# Mutating a minibinder against the nucleoid-associated protein BN4_10247

Methionine, with its long, flexible, nonpolar side chain, is the signature residue of this site. It recurs throughout a largely helical surface of BN4_10247, a nucleoid-associated protein from Pseudodesulfovibrio. The binder has 69 residues, with two helices joined by an acidic linker.

Target sequence: MKGMNEMIRQAQVMQRKMSEKQEELKETIVEASSGGGMVTIKATCGQEITEVAIEDSVMEAGDKDMLQDLILTATNEALKKSKEVMEKELSSLTGGLNIPGMF

Starting binder: SISINEAWNIMRAKLDKLIKVMKKFVDDGDDDDDDDDDEDEDEDDDLADVGRMFPQFMRDAARIIRRAS

Structure prediction before any mutation:
């Protein structure tokens, strides 16, 4: 029994922190741009795209292939940033766990 | 390969199960009576299970994070 209640408390703290952080990540925005800002994509760290912004100059150029490439590039970068934030937060949560009496 | 969302959900499920097992162990072991014999054997088996679950959770976490990358 020694330390079991403390291990339960530590695990419950981690459970709460994981739930709170996961909800926080659903509202956390990452942003990526391509073409020096010609296309900007915003995504949540819950992997949802929330904004696509295209500068008028890109539309005026009328180059469909260029626009598609700019969108693809910015989107993949935004999703990569979202994944990196989620990985960092998950790693931080598991790395902070401390079990009394274990080495 | 799994997505980072799946990794997050798997970790939460494993932690929830771990907490439930630990709580059951404490509730069954909150036995003021004394009886050194039976309780010791059962307690050793339950304690060994809990001792393996937490390191396994940590190893699963590391593996899941690497595969999501």
């Amino acid at each position: 029994m020694k330390g079991m209640n403390e291990m339960i408390r530590q695990a419950q703290v981690m459970q709460r922190k994981m739930s709170e952080k996961q909800e926080e990540l659903k509202e956390t925005i990452v942003e990526a741009s391509s073409g020096g800002g010609m296309v900007t994509i915003k995504a949540t760290c819950g992997q949802e795209i929330t904004e696509v912004a295209i500068e008028d100059s890109v539309m005026e150029a009328g180059d469909k292939d260029m626009l598609q490439d700019l969108i693809l590039t910015a989107t993949n970068e935004a999703l990569k940033k979202s994944k990196e934030v989620m990985e960092k937060e998950l790693s931080s949560l598991t790395g902070g766990l401390n079990i009394p009496g274990m080495f | 390969s799994i997505s980072i969302n799946e990794a997050w959900n798997i970790m939460r499920a494993k932690l929830d199960k771990l907490i439930k097992v630990m709580k059951k162990f404490v509730d069954d072991g909150d036995d003021d009576d004394d009886d050194d014999d039976d309780e010791d054997e059962d307690e050793d088996d339950d304690l060994a299970d809990v001792g393996r679950m937490f390191p396994q959770f940590m190893r699963d976490a590391a593996r899941i994070i690497r595969r999501a990358s």

All structures here are models, so read every effect on binding as a prediction, not a measurement. Each round mutates the running best and is compared with it.

## Round 1: M58Q

M58Q outperforms the starting design in silico by a wide margin. In the binder's second helix, Met58 rests against target Thr94. Gln58 instead hydrogen-bonds to that residue's backbone and touches neighboring Gly95, while binder Phe57 gains contact with Thr94 and binder Ile65 with target Glu87. An amide plausibly suits this stretch because it can pair with exposed backbone. The mutant becomes the running best.

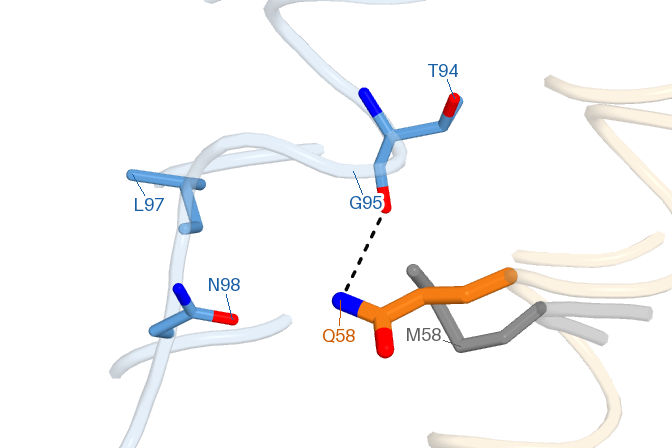
M58Q near target Thr94, Gly95, Leu97 and Asn98, with the old side chain gray, the new one orange and target residues blue. Only one of the repeated predictions is pictured each time, with dashes for its possible hydrogen bonds; a bond that most other predictions lack is treated as absent in the text.

## Round 2: A68L

The calculation disfavors A68L. Ala68, in the binder's C-terminal tail, only grazes target Lys83, whereas the larger leucine reaches target Glu87. The added contact does not explain the decline, and alanine stays.

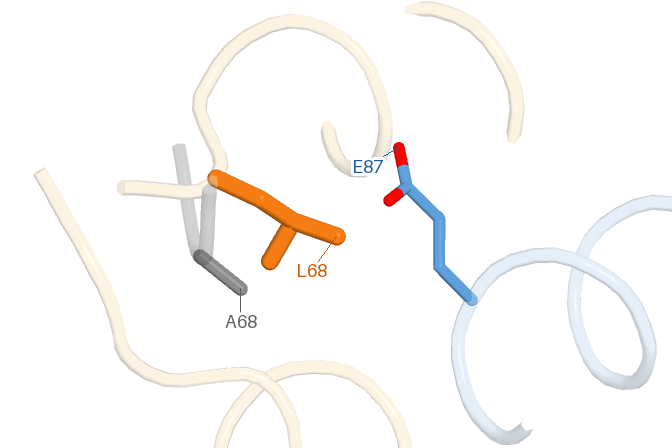
A68L beside target Glu87.

## Round 3: N5L + M22R

N5L + M22R is predicted to be severely damaging, and the binder can no longer be placed reliably. In its first helix, Asn5 lies loosely near target Gln22, Gly46, Gln47 and Met86, while Met22 nestles against target Met4, Met7 and Ile8. Putting arginine's charge in that greasy patch is a likely cost, though the mutations are not separated. Both are dropped.

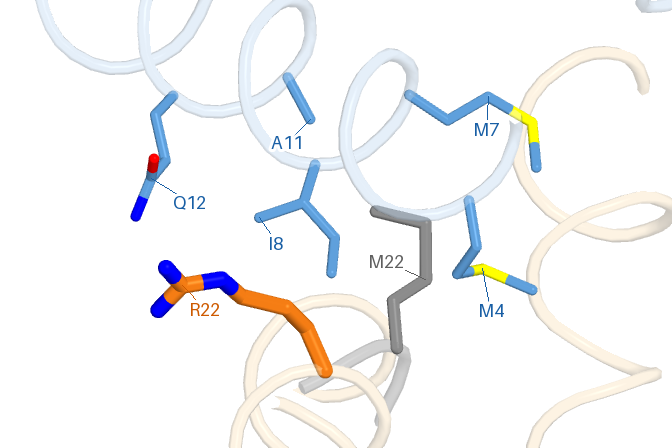
M22R, with the variant laid onto the earlier design's pose, near target Met4, Met7 and Ile8.

## Round 4: I4Y

I4Y is expected to be a much weaker binder and is discarded. Near the start of the first helix, Ile4 fits among target Gln47, Lys83, Met86 and Glu87. With tyrosine, no dependable binding mode emerges, suggesting that this niche suits a compact aliphatic group better than a long ring with a polar tip.

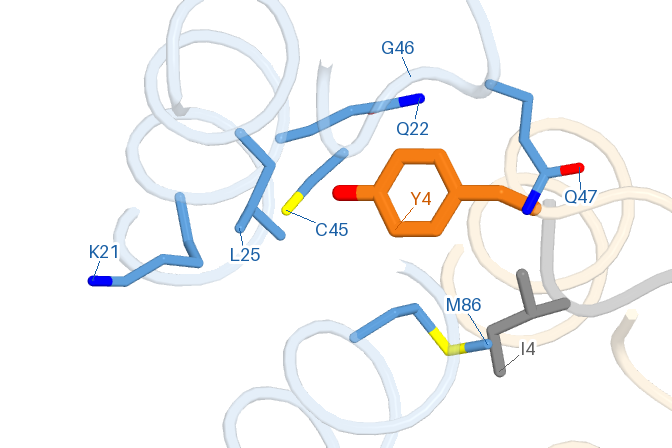
I4Y among target residues including Leu25, Gly46, Gln47 and Met86.

## Round 5: A68I + S69N

A68I + S69N is predicted to be advantageous. In the binder's tail, Ile68 trades alanine's glancing contact with target Lys83 for contact with Glu87. Asn69 gives up serine's hydrogen bond to Glu87 and brushes Lys83. Elsewhere, binder Met11 gains target Met18 and Thr94, while Gln58 loses its bond to the Thr94 backbone and Ile65 leaves Glu87.

Leu68 also reached Glu87, so that contact alone cannot account for the gain. Isoleucine's shape, the asparagine or the shifted packing may contribute. Both mutations enter the running best.

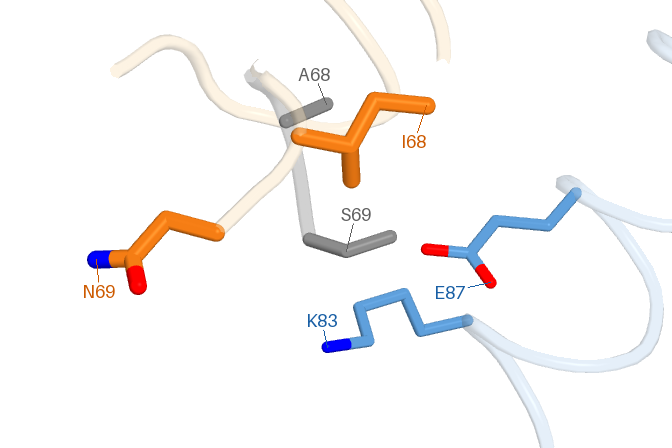
A68I + S69N beside target Lys83 and Glu87.

## Round 6: W8E

W8E badly underperforms in silico and yields no trustworthy pose. Trp8, in the binder's first helix, spans target Met18, Lys21, Gln22, Leu25, Met86, Glu89, Leu90 and Leu93, and hydrogen-bonds to the Met86 backbone. Glutamate lacks both the broad indole surface and its hydrogen-bond donor, and would bring a charge among nonpolar side chains. Tryptophan stays.

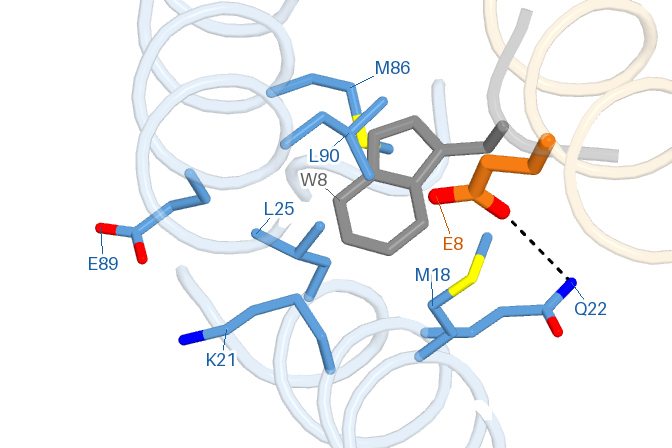
W8E amid target residues including Met18, Leu25, Met86 and Leu90.

## Round 7: D16Y + F54I

D16Y + F54I is predicted to be tolerated, with no clear change. Tyr16 in the first helix merely skims target Gln15, to which Asp16 hydrogen-bonds. In the second helix, Ile54 keeps phenylalanine's contact with target Met7 but not with Ala11. Binder Arg12 also loses its packing against target Ser19. These interactions seem dispensable in this combination, but the running best is unchanged.

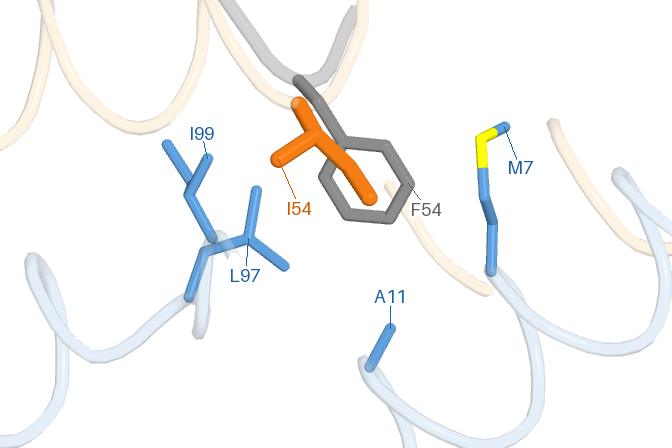
F54I near target Met7, Ala11, Leu97 and Ile99.

## Round 8: K23Q

K23Q is essentially neutral in the calculation. Both lysine and glutamine at this first-helix position lean on target Ile8, so the contact probably relies on their carbon stems rather than on charge. Lys23 is retained.

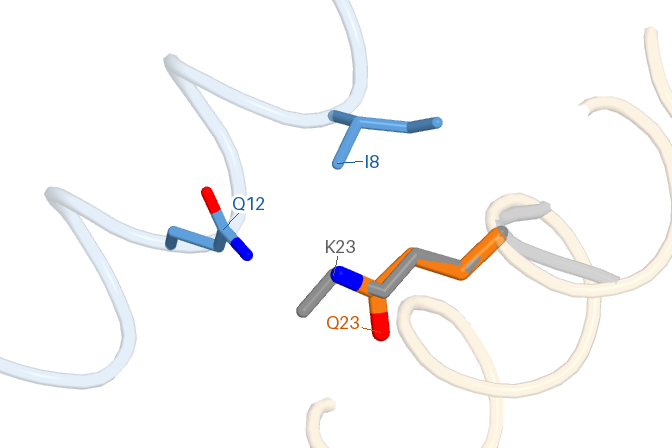
K23Q beside target Ile8 and Gln12.

## Round 9: M11H + D16N

The calculation strongly disfavors M11H + D16N, leaving the binder's placement uncertain. Binder Met11 lies against target Met18, Leu90 and Thr94, and Asp16 hydrogen-bonds to target Gln15. Since losing Asp16 was tolerated in round 7, suspicion falls on the rigid, polar histidine in a nonpolar spot, although it is not tested alone. Neither mutation is kept.

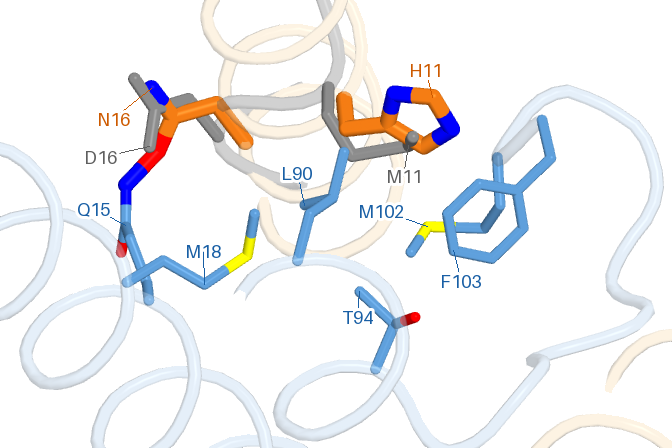
M11H + D16N near target residues including Gln15, Met18, Leu90 and Thr94.

## Round 10: R12S + V26W + I68N

R12S + V26W + I68N is expected to bind far more weakly and is set aside. In the running best, Arg12 lies along target Met18 and hydrogen-bonds to Ser19 and Gln22, Val26 meets target Met4 and Ile8, and Ile68 touches target Glu87. Serine may be too short, tryptophan too bulky or asparagine too polar. With no reliable model of the complex, these explanations remain open.

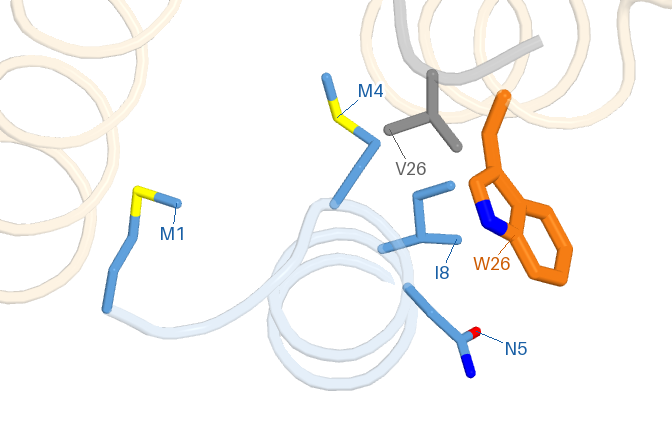
V26W near target Met1, Met4, Asn5 and Ile8.

## Round 11: W8N

W8N is predicted to be highly damaging. Binder Asn8 hydrogen-bonds to the backbone of target Met18 and touches Gln22, but abandons the rest of tryptophan's pocket. Binder Ile4 also slips from target Gln47, Lys83 and Glu87 toward Leu90. New hydrogen bonds from binder Asn5 to target Gln22 and from Gln58 to the Thr94 backbone do not compensate.

Both neutral and charged replacements fare poorly, which points to the loss of the large ring as the main cost. Trp8 remains.

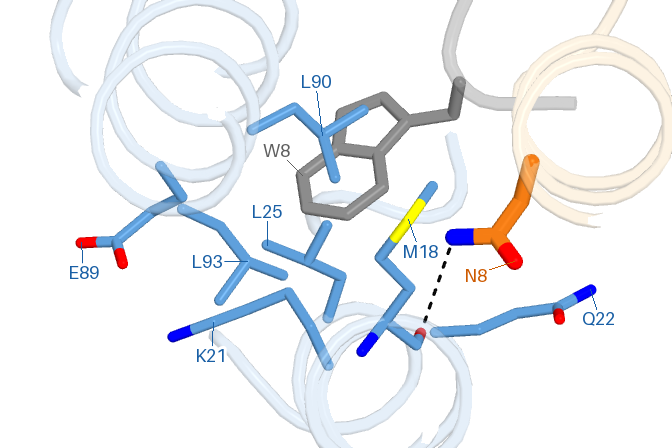
W8N among target residues including Met18, Gln22, Leu25, Leu90 and Leu93.

## Round 12: F25Y + L47D + V50F

F25Y + L47D + V50F outperforms the running best in silico. Position 25 in the binder's first helix and positions 47 and 50 in its second all touch target Met4, before and after mutation. Phe50 also extends to target Met7, which binder Phe54 relinquishes. Aromatic rings pair well with methionine, so fuller coverage here is a reasonable explanation, but no single mutation can be credited. All three are carried forward.

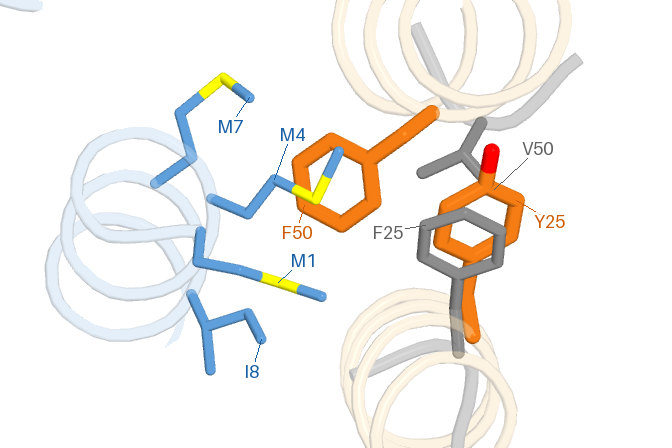
V50F + F25Y around target Met1, Met4, Met7 and Ile8.

## Round 13: N5Q + R12L + G51H

N5Q + R12L + G51H is expected to be a weaker binder. Gln5 preserves the hydrogen bond that Asn5 now makes to the backbone of target Gly46. Leu12 still touches target Met18 but loses arginine's bonds to Ser19 and Gln22. His51, replacing a second-helix glycine with no stable contact, reaches target Met7, and binder Ile65 gains target Leu90. The lost polar bonds may outweigh this extra packing. The running best stands.

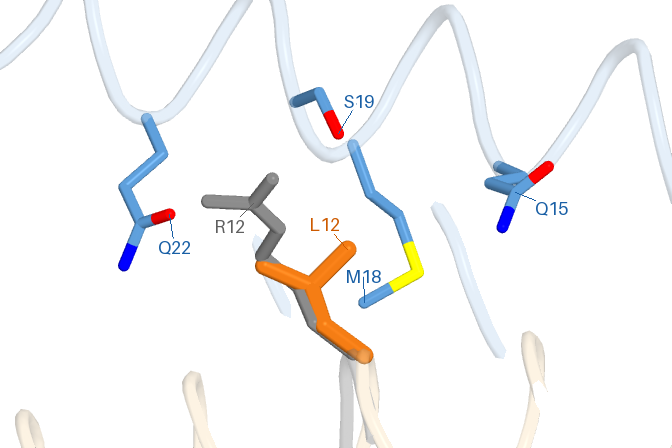
R12L near target Gln15, Met18, Ser19 and Gln22.

## Round 14: N5E + I19M + V26L

N5E + I19M + V26L is heavily disfavored by the calculation. Along the first helix, Glu5 touches target Gln47 but loses the bond to the Gly46 backbone. Met19 keeps isoleucine's contacts with target Ala11, Gln12 and Gln15, while Leu26 holds target Ile8 but loses Met4. Binder Met22 and Arg12 also lose packing against target Met7 and Ser19, respectively.

This suggests a poorer fit for the first helix, despite new contacts from binder Phe54, Gln58 and Ile65 in the second. The mutations are dropped.

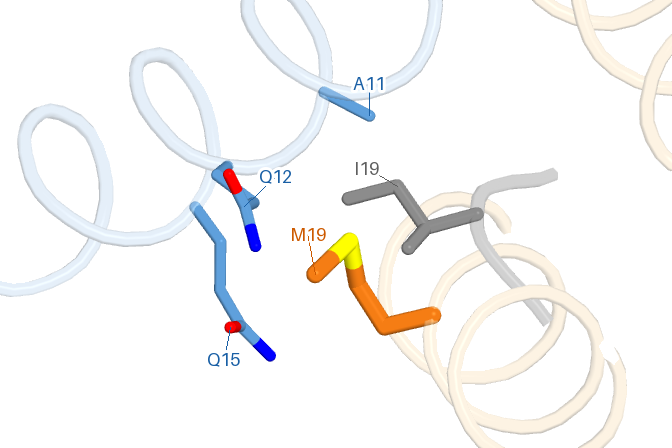
I19M beside target Ala11, Gln12 and Gln15.

## Round 15: I4K + R12N + F54V

I4K + R12N + F54V underperforms drastically in silico, with no credible docking position. Lysine would put a positive charge in binder Ile4's niche beside target Lys83 and Met86. Asparagine may not match Arg12's reach to target Ser19 and Gln22, and valine offers less surface than Phe54, which now touches target Met14 and Ile99. Any of these could matter, and none is kept.

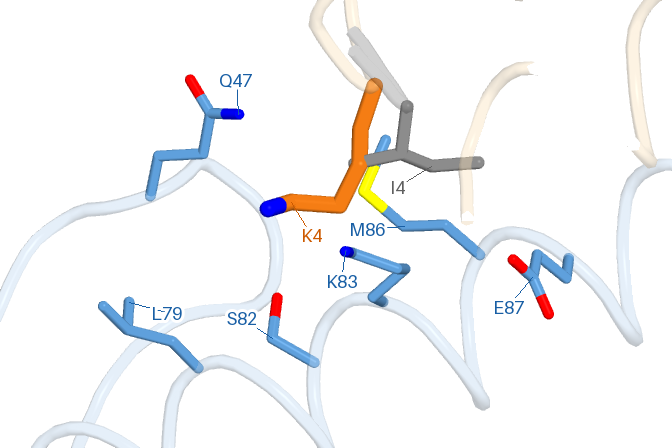
I4K among target residues including Gln47, Lys83, Met86 and Glu87.

## Round 16: F50L + M53Q + F54Y

F50L + M53Q + F54Y is predicted to be very damaging and is not adopted. In the binder's second helix, Leu50 keeps target Met4 but loses Met7, and Tyr54 keeps target Ile99 but exchanges Met14 for Met102. Position 53 has no persistent target contact either way. Binder Ile68 gains target Lys83, but Asn5 and Arg12 lose their hydrogen bonds to target Gly46 and Ser19. Poorer coverage of Met7 and Met14 may unsettle the wider interface.

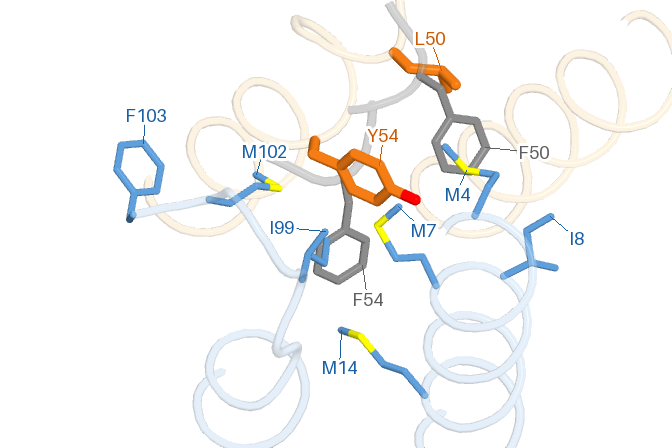
F54Y + F50L near target residues including Met4, Met7, Met14, Ile99 and Met102.

## The resulting design

The best design overall comes from round 12 and carries F25Y + L47D + V50F + M58Q + A68I + S69N. It has a confidently modeled interface and is expected to be a much stronger binder than the start.

Final binder: SISINEAWNIMRAKLDKLIKVMKKYVDDGDDDDDDDDDEDEDEDDDDADFGRMFPQFQRDAARIIRRIN

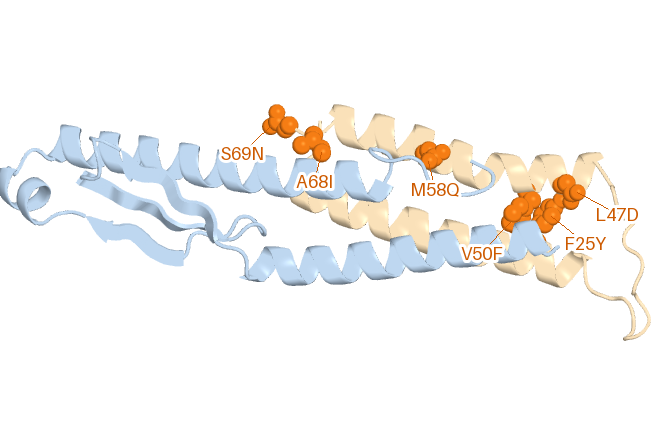
The final complex, with the target pale blue, the binder pale orange and side chains that differ from the start as orange spheres.

## What this target wants

The predictions favor a large aromatic anchor, binder Trp8, in the pocket lined by target Met18, Leu25, Met86, Leu90 and Leu93, with a compact aliphatic Ile4 nearby. Evidence from combined mutations also supports nonpolar Met11, Met22 and Val26, and phenylalanines at binder positions 50 and 54, against the target's methionine-rich surface.

At polar spots, the models favor a long hydrogen-bond donor, Arg12, facing target Ser19 and Gln22, and an amide at binder position 5 near the Gly46 backbone. Glutamine is preferred to methionine at position 58, although its initial hydrogen bond does not persist, and Ile68 with Asn69 suits the tail. Binder positions 16 and 23 appear more permissive.

The calculations argue against small polar replacements for Trp8, tyrosine at position 4 and, less directly, shortening Arg12 or placing charged or polar groups at positions 4, 11 and 22. They also caution against valuing a new contact for its own sake, since several variants gain one and are still predicted to bind more weakly.